The target was a nucleotidyltransferase domain-containing protein from the PVC group of bacteria. Its site was mostly helical, bordered by strands and loops, and the binder was a nanobody, numbered here sequentially along its chain.

Target sequence: MIMRQVQQYVDRLADQFHPERVILFGSMAEGRATADSDVDLMVVMAGAQNGADRALEIRRRIPRSFPLDLIVKTPGEVRRGVQDRDGFICSVLERGKVLYEKRR

Starting nanobody: EVQLQASGGGLVQPGGSLRLSCAASGITLSDFSNSWYRQAPGKQREVVATIFASGLLLYQDSVEGRFTISRDMAKNTVYLQMNSLKPEDTAVYFCNAFRFSGTKKDYWGQGTQVTVSS

Here is the predicted structure of the unmutated complex.
């Protein structure tokens, strides 16, 4: 049930912001979620390098019915993270579930 | 002992194709994510393509649409199909297996030379 709400949120996000990908990570992606768990999303999209400002904009424009942690990265930041073996970025990509991917 | 054995390099004309192979022993690739890196003379090693344990694929912009990373779990082997090759693709190509969950593992193979020239 909550996954339907999360997917609806992601679909609205994709329609308004046109990201390259939205990836669910953390306890929910790994099947360890409890009733109190946050929904953790990484949004990969081009644009300004200040991901915190972009995350705040998304949170303001798209209502949600669940606790959400939202992280925004550019495609370049993701590639650099993989190249440099950044533990957070690589862990998200290794264990996350893709909820949206832009058609090529 | 963990070994990653890369092969399939060679000399090819612009517009040609090559398929690189990386056979793994000492690990089961399904537990890992895999990358291909390349290093041209005088440049730093750069990631070209990655297939994550989740199945997610990531490509460097300059190769997207031309290169395809894949795996054959029965053969415990990672591949890089390289199409529409360009002179700037000339480099030594390295395969890598890594896992950041649990105890971090990061294994590298020796390189195979790819030369794109007329």
């Amino acid at each position: 049930m909550i996954m339907r709400q999360v997917q609806q949120y992601v679909d609205r996000l994709a329609d308004q912001f046109h990201p390259e990908r939205v990836i669910l990570f953390g306890s929910m992606a790994e099947g360890r979620a409890t009733a109190d768990s946050d929904v953790d999303l990484m949004v990969v999209m081009a644009g300004a390098q200040n991901g915190a400002d972009r995350a705040l904009e998304i949170r303001r424009r798209i209502p949600r019915s669940f606790p959400l942690d939202l992280i925004v990265k550019t495609p370049g930041e993701v590639r650099r993270g993989v190249q440099d073996r950044d533990g957070f970025i690589c862990s998200v990509l290794e264990r996350g579930k893709v909820l949206y991917e832009k058609r090529r | 002992e963990v070994q990653l054995q890369a092969s399939g390099g060679g000399l090819v004309q612009p517009g040609g194709s090559l398929r690189l192979s990386c056979a793994a022993s000492g690990i089961t690739l399904s537990d890992f994510s895999n990358s291909w890196y390349r290093q041209a003379p005088g440049k730093q090693r750069e990631v070209v393509a990655t297939i994550f344990a989740s199945g997610l694929l990531l490509y460097q912009d300059s190769v997207e649409g031309r290169f395809t990373i894949s795996r054959d779990m029965a053969k415990n082997t990672v591949y890089l199909q390289m199409n529409s090759l360009k002179p700037e693709d000339t480099a030594v190509y390295f395969c890598n297996a890594f896992r950041f969950s649990g105890t971090k593992k990061d294994y590298w193979g020796q390189g195979t030379q790819v030369t794109v020239s007329s």

Nothing was measured in a lab: every structure and outcome was a computed prediction. Each mutant carried swaps in the binder and was compared with the reference, the best design up to that point.

The first mutant combined F98W and F100W in CDR3. Phe98 had grazed target Cys90, while Phe100 lay against target Arg85 and Cys90. Predicted call: better. Trp98 packed against target Arg85, Cys90 and Glu94, and Trp100 added a hydrogen bond to the Arg85 backbone. Larger rings and an indole donor may have helped. Both swaps entered the reference.

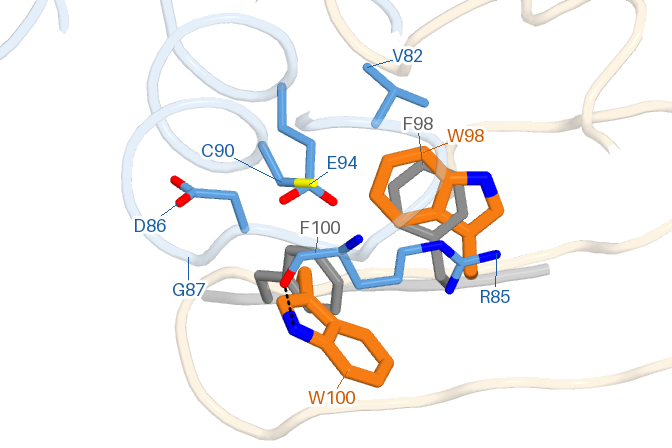
F98W and F100W near target Arg85, Cys90 and Glu94, with old side chains gray, new ones orange and target residues blue. Only one of the repeated predictions is pictured each time, with dashes for its possible hydrogen bonds; the discussion ignores those that don't recur across predictions.

R99N and S101R changed CDR3, where Arg99 skimmed target Glu94 and Ser101 hydrogen-bonded to target Glu94 and Arg95. The pair was predicted to disfavor binding and was dropped. Asn99 remained peripheral, but Arg101 lost the serine's bonds and brought positive charge beside Arg95, suggesting repulsion.

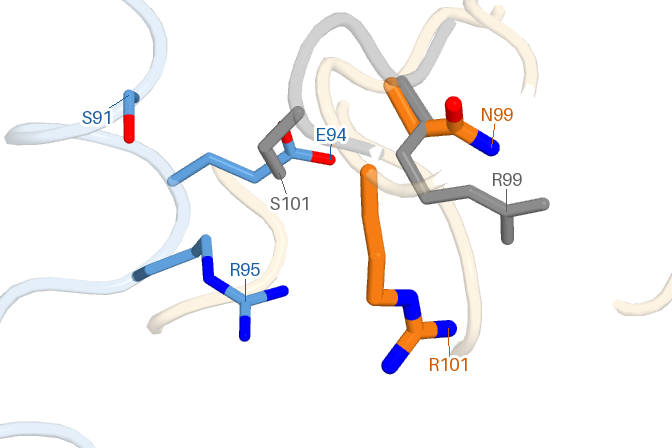
R99N and S101R near target Glu94 and Arg95.

L56Y replaced a CDR2 leucine nestled against target Arg21, Ile23, Leu93 and Val98, and D106S replaced a CDR3 aspartate salt-bridged to target Arg85. Predicted affinity was severely compromised, so the reference stood. Tyr56 kept its neighbors and added a hydrogen bond to Arg21, whereas Ser106 hardly reached Arg85. The lost charge pair seemed the likelier cause.

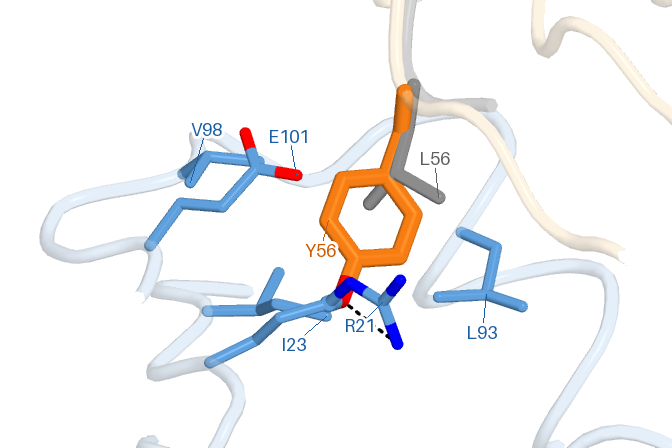
L56Y among target Arg21, Ile23, Leu93 and Val98.

Next came L58I in CDR2 and W100V. Leu58 had contacted target Arg79 and Val82, and Trp100 target Arg85 and Cys90. Predicted call: better, and both were kept. Ile58 retained only Val82, while Val100 sat against target Cys90 and Ser91 and preserved a backbone hydrogen bond to Glu94. Compact, branched side chains may have fitted more easily, but the contacts did not clearly explain the gain.

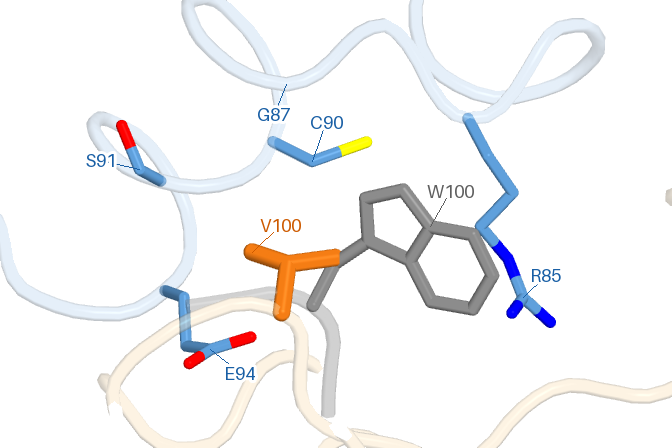
W100V near target Arg85, Cys90 and Ser91.

S54N and Y59W altered CDR2. Ser54 had hydrogen-bonded to the target backbone at Leu93 and Glu94, and Tyr59 brushed target Arg79. These swaps disfavored modelled binding and were discarded. Asn54 bonded to target Leu93 and Gly96 instead, and Trp59 stayed marginal. The longer residue at 54 perhaps nudged the loop, since binder Leu56 also left target Ile23.

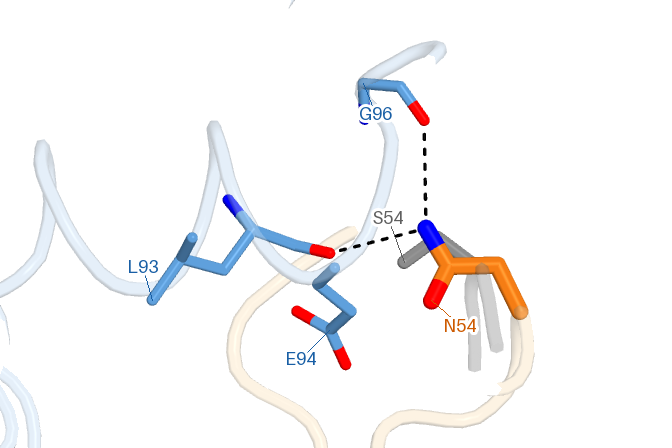
S54N beside target Leu93, Glu94 and Gly96.

Another mutant joined F52I, S54N, L56S and D106R. In CDR2, Phe52 had covered target Val82, Leu93 and Glu94, near Ser54's hydrogen bonds and Leu56's hydrophobic patch; Asp106 paired with target Arg85. Expected affinity fell sharply, and nothing was kept. No reliable pose emerged, so reduced packing and repulsion from Arg85 were only plausible explanations.

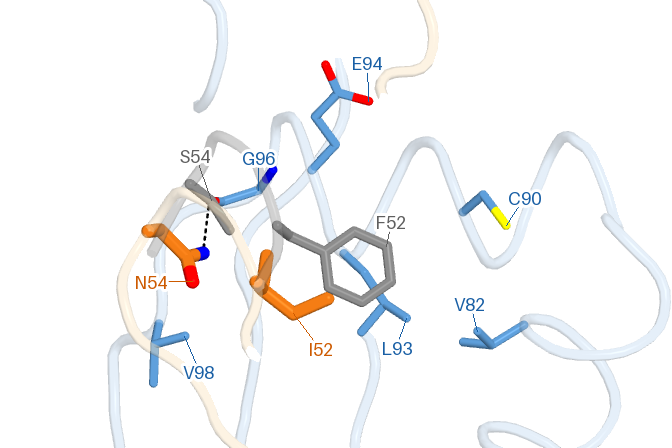
F52I and S54N with target Val82, Leu93 and Glu94.

V100L and D106E lengthened two CDR3 side chains, the valine against target Cys90 and Ser91 and the aspartate paired with Arg85. Predicted call: worse, leaving the reference unchanged. Glu106 kept the salt bridge, but Leu100 lost Ser91, and hydrogen bonds from binder Asn96 to target Arg85 and binder Ser101 to target Glu94 disappeared. The extra length probably disturbed the loop's fit.

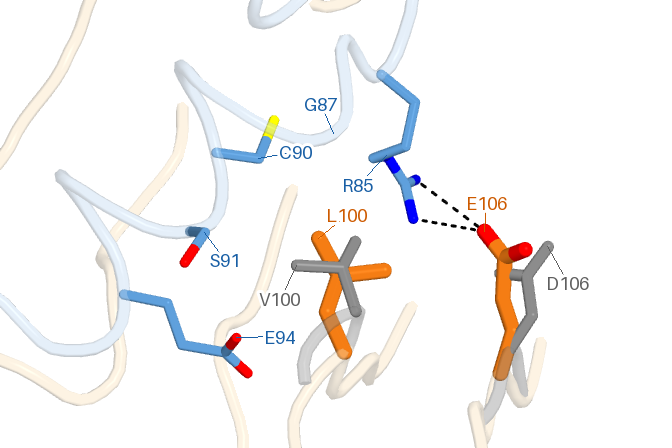
V100L and D106E near target Arg85, Cys90 and Ser91.

L56I, L57I, R99Q and S101T spanned both loops. Leu56 occupied the patch around target Ile23, Leu57's backbone bonded to target Arg21, and Arg99 grazed target Glu94, to which Ser101 hydrogen-bonded. Together they favored predicted binding and were carried forward. Ile56 kept the hydrophobic partners but released Arg21, Ile57 and Gln99 behaved like their predecessors, and Thr101 added a hydrogen bond to target Arg95. Binder Phe52 gained target Cys90, and binder Ile58 gained target Val78 and Leu93. Branching near the backbone may have steadied the loops, though no swap was isolated.

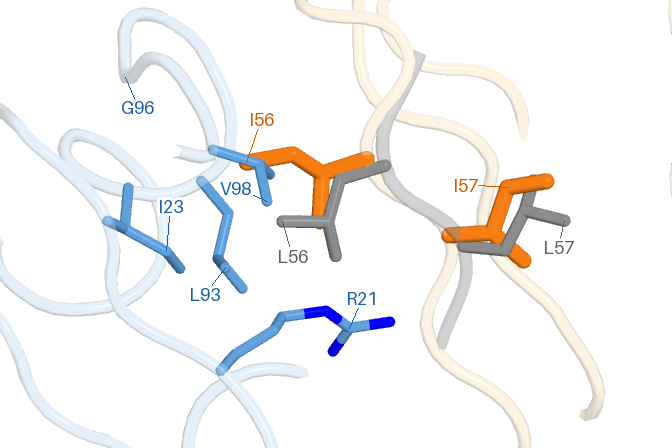
L56I and L57I near target Arg21, Ile23 and Val98.

T50L, I58L, V100I and D106Q followed. Thr50 in CDR2 had skimmed target Val82, Ile58 met Val78, Val82 and Leu93, Val100 met Cys90, Ser91 and Glu94, and Asp106 held Arg85. Computed affinity was greatly compromised, and the reference stayed. Both leucines made only glancing contact, Ile100 shifted toward Arg85, and Gln106 offered a hydrogen bond in place of the salt bridge. Framework bonds to target Gln83 also vanished, suggesting widespread loosening.

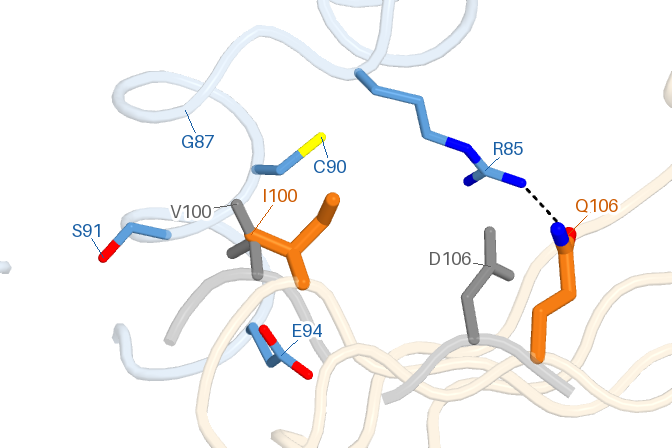
V100I and D106Q near target Arg85 and Cys90.

F52A and I58Y changed two residues that shared target Val82 and Leu93. Predicted call: far worse, and neither was retained. The nanobody moved, leaving Ala52 faintly touching target Asp15 and Gln16, and Tyr58 against target Arg12. Removing one ring and adding another probably spoiled the match to the original hydrophobic surface.

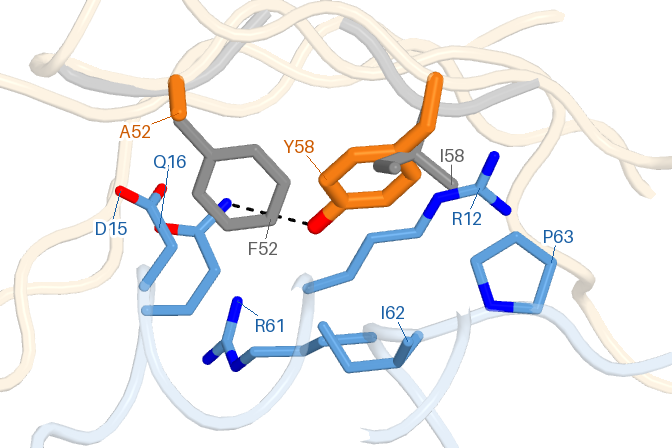
F52A and I58Y near target Arg12, Asp15 and Gln16, with the old binder laid onto the new pose.

F52L, A53P, I56L and D106N came together. Phe52 and Ile56 had both contacted target Leu93, Ala53 brushed target Glu94, and Asp106 paired with target Arg85. The set strongly disfavored modelled binding and was rejected. Leu52 kept only Leu93, Pro53 had no stable partner, Leu56 lay against target Arg21 and Val98, and Asn106 merely hydrogen-bonded to Arg85. Binder Ser54 lost its bonds to the target backbone, possibly because proline reshaped the loop.

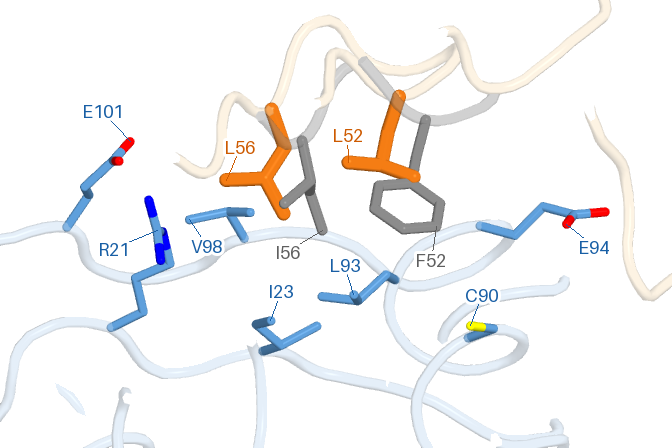
F52L and I56L near target Arg21, Leu93 and Val98.

F52P and S54I replaced the ring over target Val82, Cys90, Leu93 and Glu94 and the serine bonded to the adjacent target backbone. Predicted affinity was compromised, so both were dropped. Pro52 retained just Leu93. Ile54 packed broadly, including against target Ile23 and Val98, but apparently could not make up for the missing ring and hydroxyl.

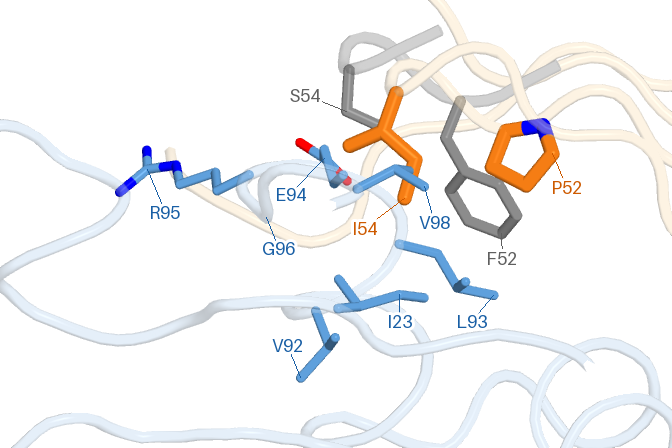
F52P and S54I near target Ile23, Leu93 and Glu94.

W98F and T101S restored two starting residues. Trp98 had rested on target Arg85 and Cys90, and Thr101 hydrogen-bonded to target Glu94 and Arg95. Predicted call: no real difference, and the reference remained. Phe98 lost Cys90 and Ser101 lost the bond to Arg95, so those contacts seemed dispensable in this background.

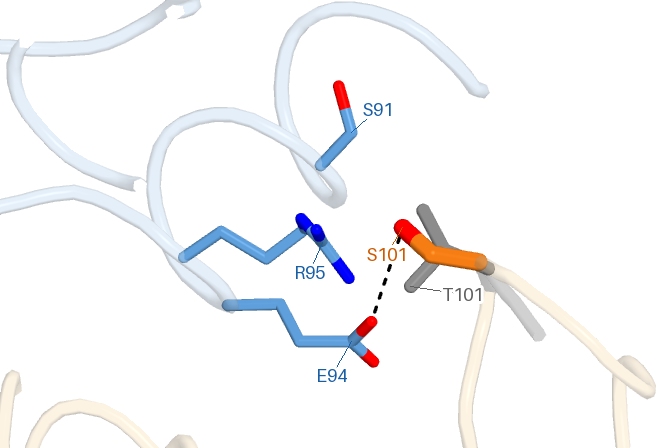
T101S beside target Ser91, Glu94 and Arg95.

F52H and Q99N exchanged the phenyl ring spanning target Val82 and Leu93 and a glutamine at the edge of target Glu94. They were predicted to disfavor binding strongly and were discarded. The binder could not be placed with confidence. Since position 99 had made little contact, a polar histidine on a hydrophobic surface was the likelier problem.

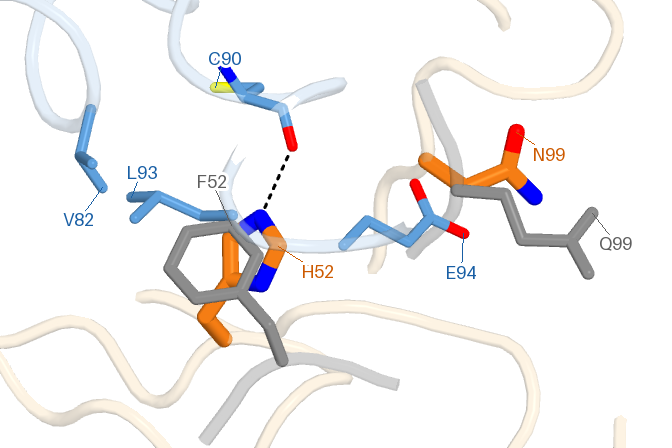
F52H and Q99N with target Val82, Leu93 and Glu94.

I58L was then paired with W98F. Ile58 had touched target Val78, Val82 and Leu93, and Trp98 target Arg85 and Cys90. Expected affinity was reduced, and neither swap was kept. Leu58 held only Leu93 and Phe98 only Arg85. Because W98F had been tolerated alongside T101S, suspicion fell on leucine's shape at 58.

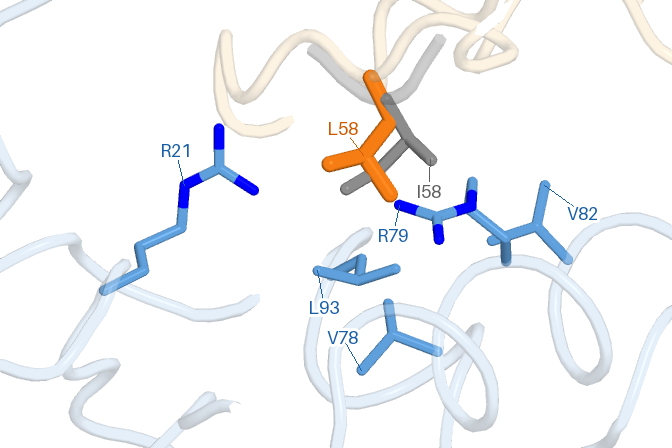
I58L near target Val78, Val82 and Leu93.

S33R, F52W, I57R and V100F involved all three CDRs. Ser33 had grazed target Glu94, Phe52 and Val100 shared target Cys90 and Glu94, and Ile57's backbone bonded to target Arg21. Predicted call: worse, so the reference held. Arg33 formed a salt bridge with Glu94 but approached target Arg95, and Trp52 preserved the ring's contacts. Arg57 and Phe100 lost their backbone bonds, the latter packing only against target Arg85. These losses may have outweighed the new charge pair.

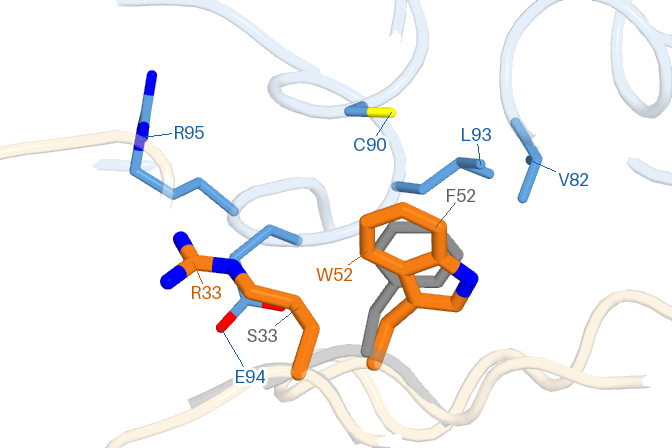
S33R and F52W near target Leu93, Glu94 and Arg95.

The best design overall was the eighth mutant, which differed from the start by L56I, L57I, L58I, F98W, R99Q, F100V and S101T. It was predicted to bind far better than the starting nanobody, with a confidently modelled interface.

Final sequence: EVQLQASGGGLVQPGGSLRLSCAASGITLSDFSNSWYRQAPGKQREVVATIFASGIIIYQDSVEGRFTISRDMAKNTVYLQMNSLKPEDTAVYFCNAWQVTGTKKDYWGQGTQVTVSS

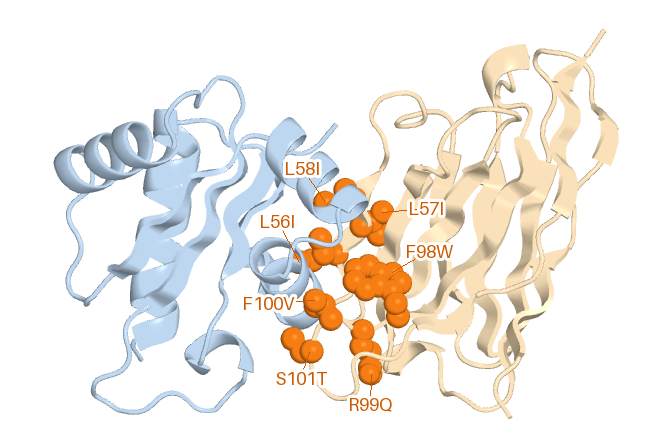
The final complex, with the target pale blue, the binder pale orange and side chains changed from the start as orange spheres.

The predictions favored a binder whose CDR2 covered the target's hydrophobic surface: Phe52 over Val82, Cys90 and Leu93, Ile56 against Ile23 and Val98, and Ile58 against Val78, with a small Ser54 bonding to the target backbone. In CDR3 they favored an aromatic residue at 98 and a short, acidic Asp106 at target Arg85, a compact Val100 at target Cys90, and threonine or serine at 101 for target Glu94. Framework backbone bonds to target Gln83 completed the interface.

The predictions went against every mutant that replaced Phe52, Ser54 or Asp106, and heavily so whenever the negative charge at 106 was lost. They also disfavored mutants placing arginine near target Arg95. Because swaps always came in groups, these preferences remained inferences for any single position.